Antibody substitutions against Photorhabdus SctK

Target, the type III secretion component SctK: MVTALTPYQFRFCPASYIHSDHLSPEWLTVLSSLPEWRHSPRLNGLLLTQFDLNVDYELPTGLGNIALLEQSCLEQLLTWLGALLHGQAIRHCLMATELRHLHDSLGKEGHRFCLKYLDIIIGNWPTGWQRSLPPEINANYFRTSALQFWLTAMESPPIDFAKRLSLRLPSYENLAAWPVSQAERPLAQALCLKLAKQVNTECYHLLK

Starting antibody Fv: VH: EVQLQQSGAELVKPGASVKLSCTASGFTVDINYVHWVKQRPEKGLEWIGRIRSKSGSIKYDPKFQDKATITADTSSNTAYLQLSSLTSEDTAVYYCAGRTRFYKIYWGQGTTLTVSS VL: DIQMTQSPASLSASVGETVTITCRASGNIYNYLAWYQQKQGKSPQLLVYNAFTLADGVPSRFSGSGSGTQYSLKINSLQPEDFGSYYCQHSYEYPYTFGGGTKLEIK

In silico complex, binder last:
Amino acid sequence: MVTALTPYQFRFCPASYIHSDHLSPEWLTVLSSLPEWRHSPRLNGLLLTQFDLNVDYELPTGLGNIALLEQSCLEQLLTWLGALLHGQAIRHCLMATELRHLHDSLGKEGHRFCLKYLDIIIGNWPTGWQRSLPPEINANYFRTSALQFWLTAMESPPIDFAKRLSLRLPSYENLAAWPVSQAERPLAQALCLKLAKQVNTECYHLLK
Amino acid sequence: EVQLQQSGAELVKPGASVKLSCTASGFTVDINYVHWVKQRPEKGLEWIGRIRSKSGSIKYDPKFQDKATITADTSSNTAYLQLSSLTSEDTAVYYCAGRTRFYKIYWGQGTTLTVSS
Amino acid sequence: DIQMTQSPASLSASVGETVTITCRASGNIYNYLAWYQQKQGKSPQLLVYNAFTLADGVPSRFSGSGSGTQYSLKINSLQPEDFGSYYCQHSYEYPYTFGGGTKLEIK
Repeated sequence: MVTALTPYQFRFCPASYIHSDHLSPEWLTVLSSLPEWRHSPRLNGLLLTQFDLNVDYELPTGLGNIALLEQSCLEQLLTWLGALLHGQAIRHCLMATELRHLHDSLGKEGHRFCLKYLDIIIGNWPTGWQRSLPPEINANYFRTSALQFWLTAMESPPIDFAKRLSLRLPSYENLAAWPVSQAERPLAQALCLKLAKQVNTECYHLLK
Repeated sequence: EVQLQQSGAELVKPGASVKLSCTASGFTVDINYVHWVKQRPEKGLEWIGRIRSKSGSIKYDPKFQDKATITADTSSNTAYLQLSSLTSEDTAVYYCAGRTRFYKIYWGQGTTLTVSS
Repeated sequence: DIQMTQSPASLSASVGETVTITCRASGNIYNYLAWYQQKQGKSPQLLVYNAFTLADGVPSRFSGSGSGTQYSLKINSLQPEDFGSYYCQHSYEYPYTFGGGTKLEIK
């Protein structure tokens, strides 16, 4: 099953999907003794306040349905997208230490997917869509950078949607905006959908 | 309302150490990013370093690696900048800045440090 | 370490004029660039992040542009409150260095 959240849960129930990296150790100590804490109405209310999550927004359709994905599907989708967006740089990683770091970050399958599909999924990569690897790479970097590309492809999603979706990943301080022009946005959306189809056919049908 | 309240001005002698503080309200120091910035009189801004206590991540500009020590105390929601072996070059205003992942940044009011014999 | 070279160091302009401040990075910083404004005696304030995105509450007369190693801040139709100092800062890799600053003064 590719979905784990309803629109209601995403809007009102941040406890059900928040990554523990956003919770203080004090909170985690208390919450770890409460196995049902992800379903707590009281905690949902506290998190809405703590993270300034306004409930008055429209859930985007199409690509916005990424917010409803099961966690492992979400992570795989974003990891593989992140890999593609660095695929030209990844293609040049030949040293054993570099490859070990890539496999730790992407998995062997994510690395293999990237190499196989880089030149197939888009014939000509637009200027600025391919980036160098940062000095320190990790899974959170790839997923977070991919999430920013996804949000850019969606064309001005509500801030309260983007805030919630970002809480599903560990914190990452620095996000660059992707240079996707208005004319390029249909291609960015097509990239996201083509990737989803390769990850899971049910993901594709949810997102289209 | 987010506020970063910095400790008061310091007048210290060369060779001493000083510990500056930055106490947050409405902003959780542990799970967010606290940066320290130096500004000498009529000079530009210099990044010293930053801390995120939740992850245990502390980063410094190499220029400050042996001068500055950044710490935090989650129970008091306070970040600290300790400066050692003070010289006249350390006379400056020191700012703390709290940052979340959505480019919200909150600055403290600055702490003036004067190193004079 | 990536060094930021900001120019001009000082600039005199009249209200209503348009000015451009530039920053050059010693290596590619992939739009991990912020612009700050600092008024006399005050803490810095974020104007632009990710090279071109305005921070909340910043007037649309400010704009950021650039890519790679070359970035600019443009201020259209200067207002009296725009005079002060401006700094760029990259956040591509540690250390997060600032440019040397630009003091914008009234002519």

The site combines helical residues, such as Asp21, His22 and Lys163, with loops at Arg131 to Glu136 and Ser171 to Ala177. Numbering is sequential along each chain. Antibody residues are marked heavy-chain or light-chain, and all others belong to the target. The structures and binding effects here may be plausible, but they are computed, not measured. Each trial is compared with the baseline, the best design so far.

1. Light-chain Tyr32, in CDR-L1, lies against Asn174, Leu175 and Ala176. Evaluate Y32R: better binder, worse binder, or equivalent?

Prediction: Much worse binder. The variant cannot be placed on the target with confidence. A flexible, charged side chain probably makes a poor replacement for a flat ring on this uncharged stretch.

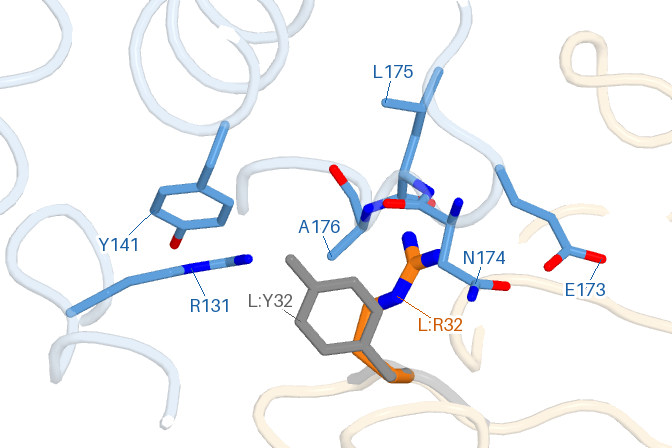
Light-chain Y32R laid onto the earlier pose near Asn174, Leu175 and Ala176, with the old side chain gray, the new one orange and target residues blue. The close-ups each come from a single predicted structure, whose polar contacts are dashed; a bond that most other predictions lack is treated as absent in the text.

2. Light-chain Tyr30 rests on Ser132 and hydrogen-bonds to it. What does Y30R do to the strength of the complex?

Prediction: Weakens it greatly. The arginine finds no lasting contact, and heavy-chain Tyr33 loses its hydrogen bond to Ser171. Repulsion from nearby Arg131 may contribute.

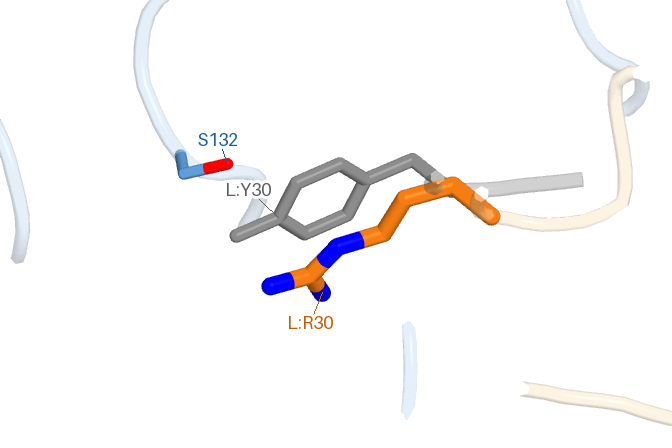
Light-chain Y30R with target Ser132.

3. Y32F removes only the hydroxyl from light-chain Tyr32, which sits on Asn174, Leu175 and Ala176. True or false: this variant would outperform the baseline in binding the target.

Prediction: False, it would underperform badly. Phenylalanine touches the same residues, so the contacts do not explain the drop. Since arginine also fares poorly, the position seems to need both ring and hydroxyl.

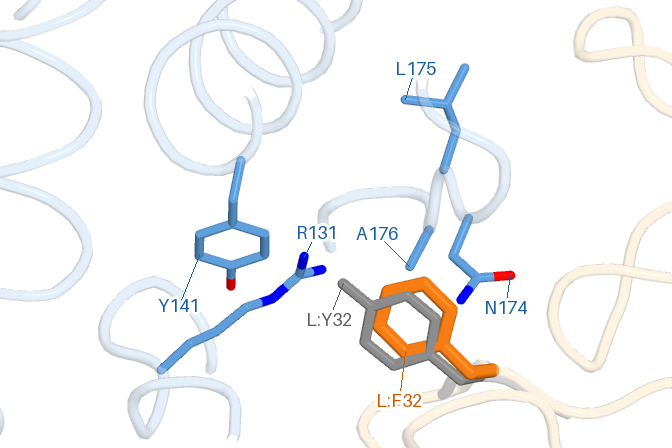
Light-chain Y32F with target Asn174, Leu175 and Ala176.

4. Heavy-chain Arg101, in CDR-H3, leans on His22. Evaluate R101S: better binder, worse binder, or equivalent?

Prediction: Better binder, and the new baseline. The serine only grazes Ser171, Tyr172, Glu173 and Leu175, while neighboring heavy-chain Phe102 gains contact with Leu167. Removing a bulky cation may let the loop settle, despite heavy-chain Asp30 now lying near the like-charged Glu26.

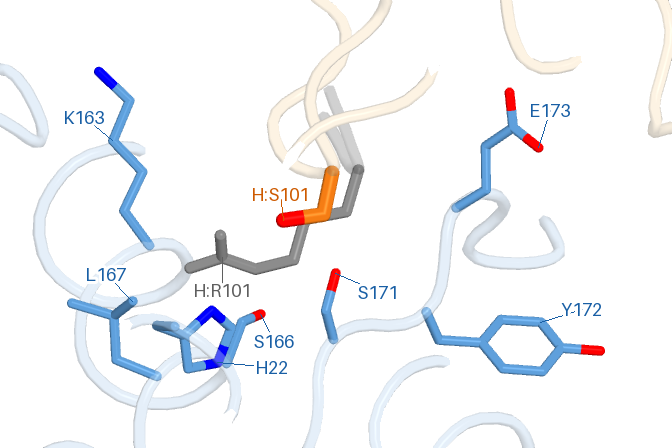
Heavy-chain R101S with target His22, Leu167 and Ser171 to Glu173.

5. Light-chain Asn31 brushes Ala177, Trp178 and Pro179, and light-chain Ser91 hydrogen-bonds to Asn174 through both backbone and side chain. What does N31S+S91D do to the strength of the complex?

Prediction: Weakens it sharply. Light-chain Ser31 just reaches Ala177, and light-chain Asp91 loses hold of Asn174. A carboxylate may be unwelcome so near Glu173, but the two substitutions cannot be judged separately.

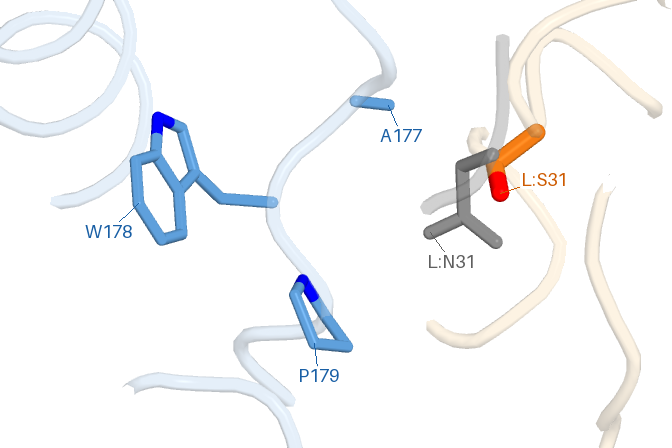
Light-chain N31S with target Ala177, Trp178 and Pro179.

6. Heavy-chain Ser55, in CDR-H2, has no stable target contact, while light-chain Ser91 hydrogen-bonds to Asn174. True or false: the heavy-chain S55D + light-chain S91V variant would outperform the baseline.

Prediction: True, it would outperform it, and both substitutions are carried forward. Heavy-chain Asp55 stays clear of the target, and light-chain Val91 trades hydrogen bonds for packing against Asn174. Heavy-chain Asp30 also no longer crowds Glu26. Neither substitution can be credited alone.

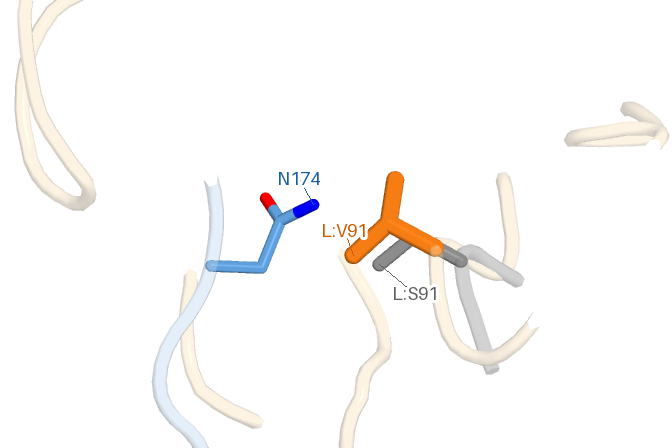
Light-chain S91V with target Asn174.

7. Light-chain Tyr30 now lies against Arg131 and hydrogen-bonds to Ser132. Evaluate Y30E: better binder, worse binder, or equivalent?

Prediction: Equivalent, so the tyrosine stays. Glutamate keeps the Ser132 bonds and forms a salt bridge with Arg131, but light-chain Asn31 loses its bond to Ala177 and light-chain Asn50 leaves Ala176. Gains and losses may cancel. The positive charge of Arg131 could explain why glutamate is tolerated where arginine is not.

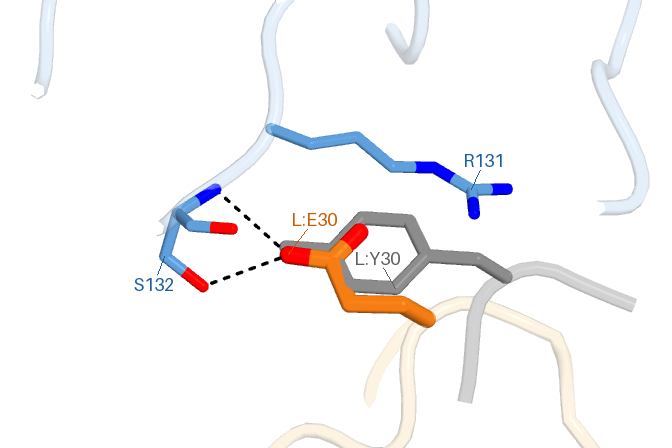
Light-chain Y30E with target Arg131 and Ser132.

8. Heavy-chain Tyr33, in CDR-H1, hydrogen-bonds to Ser171 and rests against Glu173. What does Y33R do to the strength of the complex?

Prediction: Weakens it greatly. Arginine forms a salt bridge with Glu173, but the Ser171 bond disappears and the antibody shifts, pulling heavy-chain Ile31 off His22 and Ser24. The new charge pair apparently cannot replace the tyrosine's fit.

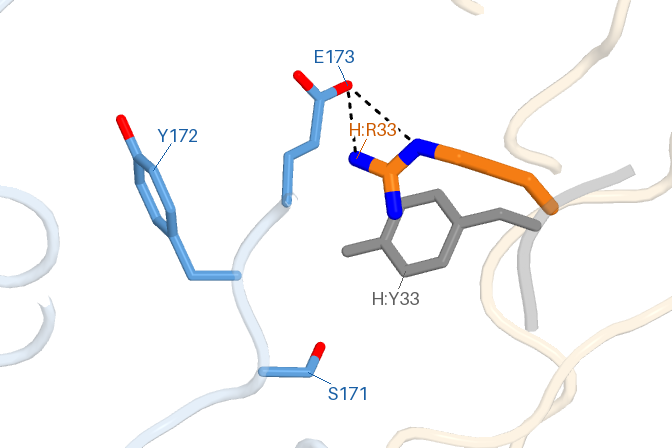
Heavy-chain Y33R with target Ser171, Tyr172 and Glu173.

9. Y33L puts a branched, nonpolar side chain where heavy-chain Tyr33 meets Ser171 and Glu173. True or false: this variant would outperform the baseline.

Prediction: False, it would fall far short. Leucine hardly reaches Glu173, the antibody shifts again, and heavy-chain His35 loses its hydrogen bond to Glu173. Nonpolar bulk alone seems insufficient on this polar patch.

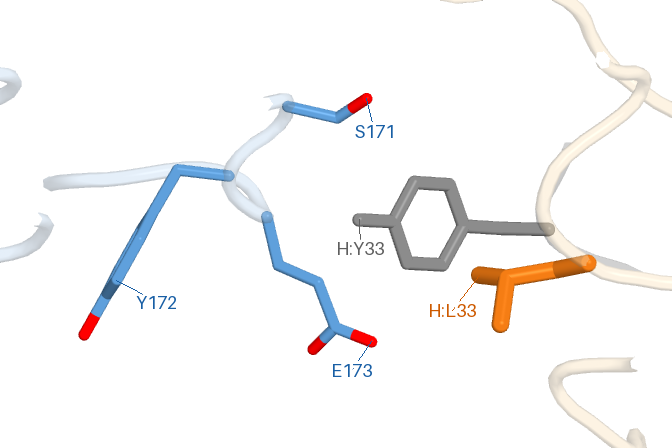
Heavy-chain Y33L with target Ser171, Tyr172 and Glu173.

10. Heavy-chain Tyr33 holds Ser171 and Glu173, and heavy-chain Phe102 packs against Ile159 and Leu175. Evaluate Y33K+F102L: better binder, worse binder, or equivalent?

Prediction: Much worse binder. No reliable arrangement of the complex emerges. Given the preceding trials, losing the tyrosine could be enough, so little can be concluded about the leucine.

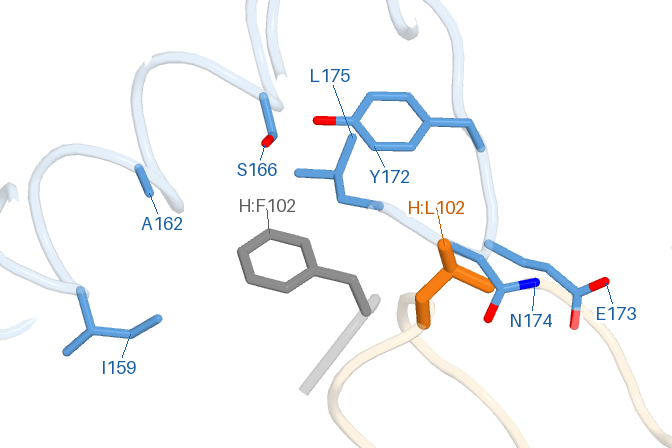
Heavy-chain F102L laid onto the earlier pose near target Ile159, Tyr172 and Leu175.

11. Heavy-chain Asn32, in CDR-H1, makes no consistent contact with the target. What does N32M do to the strength of the complex?

Prediction: Strengthens it, and this becomes the baseline. Methionine makes no consistent contact either, but its neighbors gain some: heavy-chain Phe27 meets Gln50, heavy-chain Thr28 meets Ser24, and heavy-chain Tyr33 bonds to the Ser171 backbone. The effect is probably an indirect reshaping of the loop, worth the loss of a bond from heavy-chain Arg99 to Glu173.

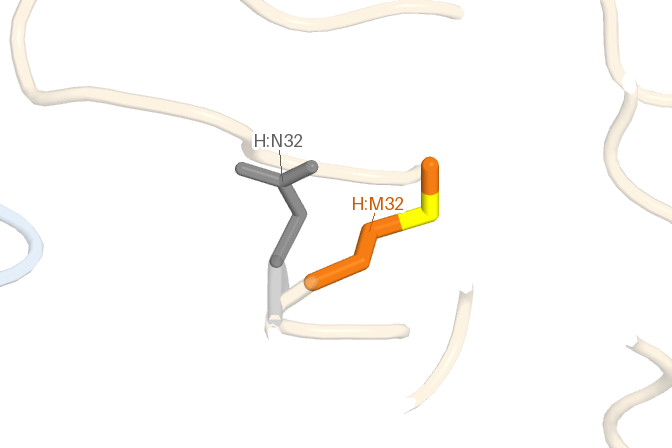
Heavy-chain N32M, with no target residue close enough to draw.

12. Heavy-chain Phe102 now nestles among Ile159, Ala162, Lys163, Ser166, Tyr172, Asn174 and Leu175. True or false: the F102R variant would outperform the baseline.

Prediction: False, it would underperform by a wide margin. Arginine only skims the area, and heavy-chain Tyr103 loses its bond to the Phe51 backbone. A largely nonpolar pocket bordered by Lys163 likely suits a ring far better than a cation.

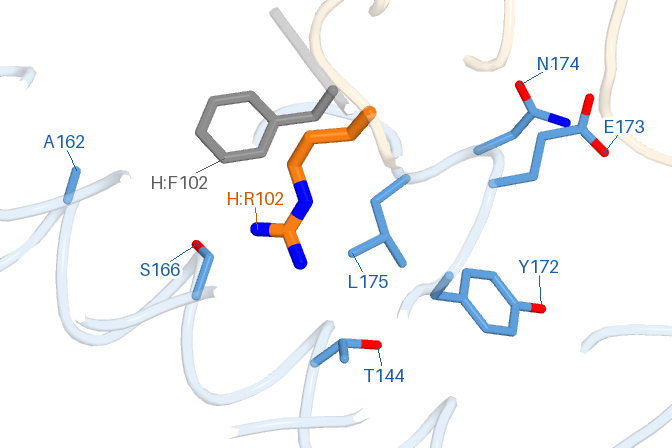
Heavy-chain F102R with target Ala162, Ser166, Tyr172 and Leu175.

13. Heavy-chain Tyr103 bonds to the Phe51 backbone and lies against Lys163, while light-chain Tyr94 bonds to Glu173. Evaluate heavy-chain Y103L + light-chain Y94L: better binder, worse binder, or equivalent?

Prediction: Worse binder. Heavy-chain Leu103 packs against Leu175 instead, light-chain Leu94 has no lasting contact, and heavy-chain Tyr33 loses its bonds to Ser171. The missing hydroxyls may matter, though the share of each substitution is unknown.

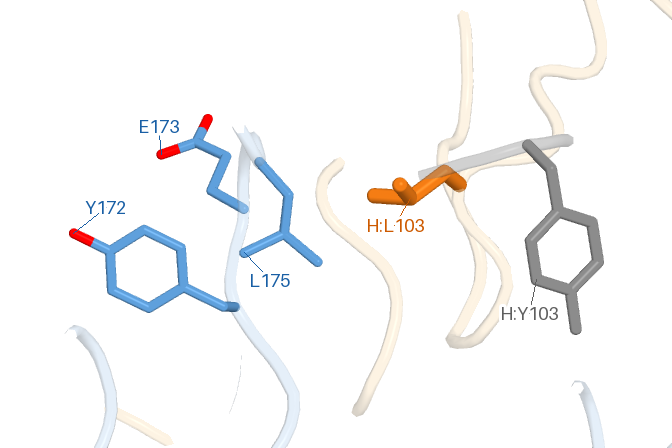
Heavy-chain Y103L near target Tyr172, Glu173 and Leu175, with the old binder laid onto the new pose.

14. Heavy-chain Tyr33 bonds to both the backbone and side chain of Ser171 and packs against Ser171 and Glu173. What does Y33A do to the strength of the complex?

Prediction: Weakens it severely. Alanine still touches Glu173 but not Ser171, and heavy-chain Arg52 loses its bond to the Asp21 backbone. Every replacement tried here gives up the ring and hydroxyl, which suggests that together they anchor the antibody.

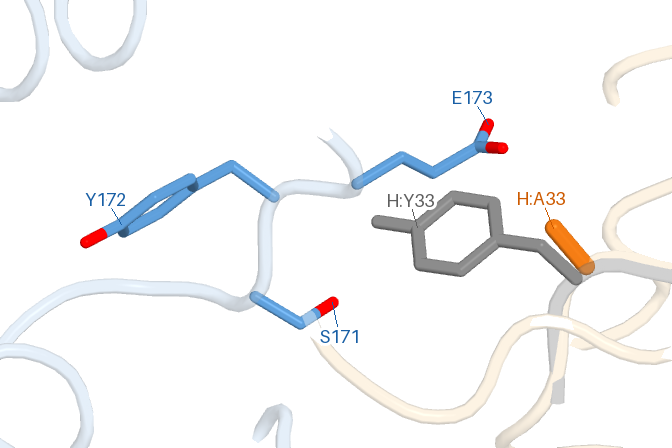
Heavy-chain Y33A with target Ser171, Tyr172 and Glu173.

15. F102Y adds a hydroxyl to heavy-chain Phe102, in the pocket lined by Ile159, Lys163, Tyr172 and Leu175. True or false: this variant would outperform the baseline.

Prediction: False, the two would roughly tie, so phenylalanine stays. Tyrosine bonds to the Lys163 backbone and still packs against Ser166, Tyr172 and Leu175, but leaves Ile159 and Ala162. The ring seems to be what counts, with the new bond perhaps offsetting lost packing.

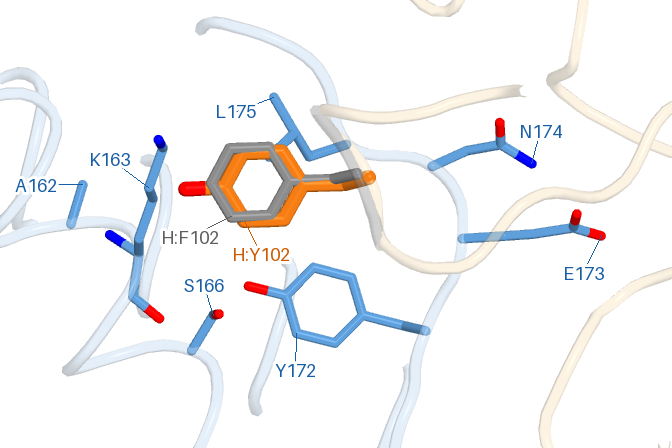
Heavy-chain F102Y with target Lys163, Ser166, Tyr172 and Leu175.

16. Heavy-chain Ile31 rests on His22 and Leu23. Light-chain Asn50, in CDR-L2, lies against Ala176 and Ala177 and bonds to the Ala177 backbone. Evaluate heavy-chain I31L + light-chain N50L: better binder, worse binder, or equivalent?

Prediction: Much worse binder, despite new salt bridges elsewhere to Asp21 and Lys163. Heavy-chain Leu31 touches Leu23 and Ser24, light-chain Leu50 touches Leu175 and Ala176, and both light-chain positions 31 and 50 lose their bonds to Ala177. Leaving that backbone without partners may be costly, but either substitution could be responsible.

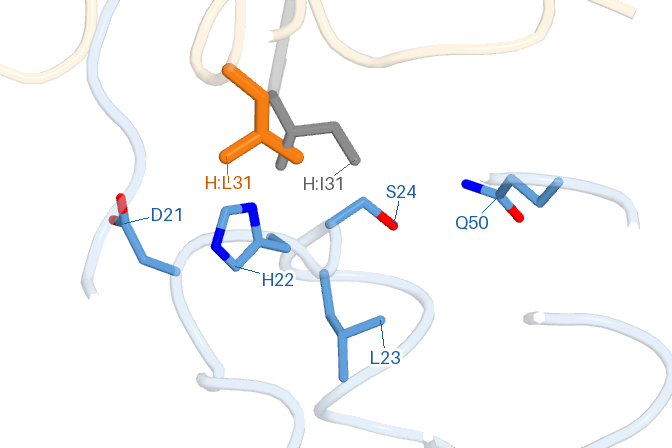
Heavy-chain I31L with target His22, Leu23 and Ser24.

17. Light-chain Val91, in CDR-L3, packs against Asn174. What does V91N do to the strength of the complex?

Prediction: Nothing notable, so valine stays. Asparagine keeps the packing and hydrogen-bonds to Asn174, and light-chain Tyr96 gains a bond to Glu173, while light-chain Asn50 loses its bond to Ala177. The position appears to accept compact, uncharged side chains, polar or not.

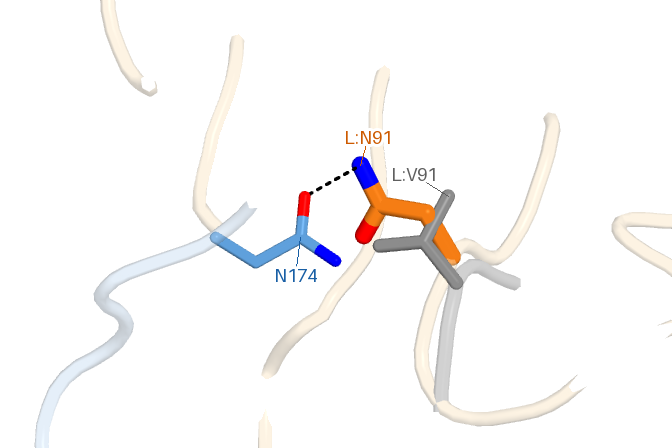
Light-chain V91N with target Asn174.

The best design overall carries heavy-chain N32M+S55D+R101S and light-chain S91V, and is predicted to bind far better than the start, with a confidently modelled interface.

Final antibody Fv: VH: EVQLQQSGAELVKPGASVKLSCTASGFTVDIMYVHWVKQRPEKGLEWIGRIRSKDGSIKYDPKFQDKATITADTSSNTAYLQLSSLTSEDTAVYYCAGRTSFYKIYWGQGTTLTVSS VL: DIQMTQSPASLSASVGETVTITCRASGNIYNYLAWYQQKQGKSPQLLVYNAFTLADGVPSRFSGSGSGTQYSLKINSLQPEDFGSYYCQHVYEYPYTFGGGTKLEIK

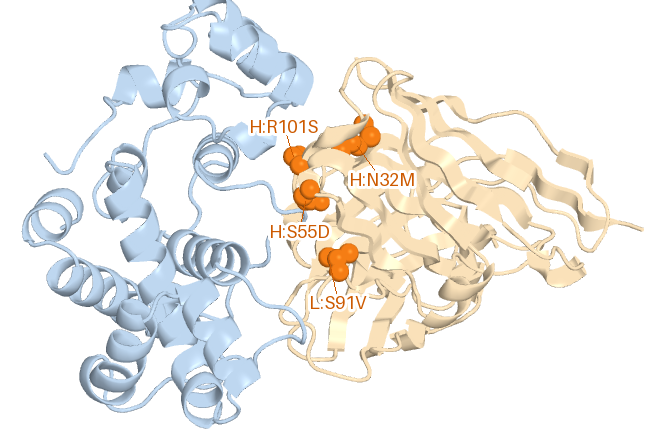
The final complex, with the target pale blue, the binder pale orange and side chains that differ from the start as orange spheres.

What does this target want from a binder?

The predictions favor aromatic side chains around the Ser171 to Ala177 loop. Heavy-chain position 33 needs tyrosine to reach Ser171. Light-chain position 32 also needs tyrosine, whose hydroxyl bonds to Gln148 in the final model, a possible reason phenylalanine falls short. Heavy-chain position 102 takes phenylalanine or tyrosine in the pocket beside Leu175.

Polar partners complete the modelled interface. Heavy-chain His35 and Arg50 and light-chain Tyr94 engage Glu173, while heavy-chain Arg52, Lys59 and Lys104 pair with Asp21, Glu136 and Asp52, respectively. Light-chain Asn31 and Asn50 bond to the Ala177 backbone. Most of these are not tested individually.

The predictions also favor serine over arginine at heavy-chain 101 and methionine over asparagine at heavy-chain 32, probably for their effects on neighboring residues. Light-chain 30 accepts tyrosine or glutamate, and light-chain 91 valine or asparagine. They argue against arginine at light-chain 30 or 32 and heavy-chain 33 or 102, and against giving up an anchoring ring for a salt bridge.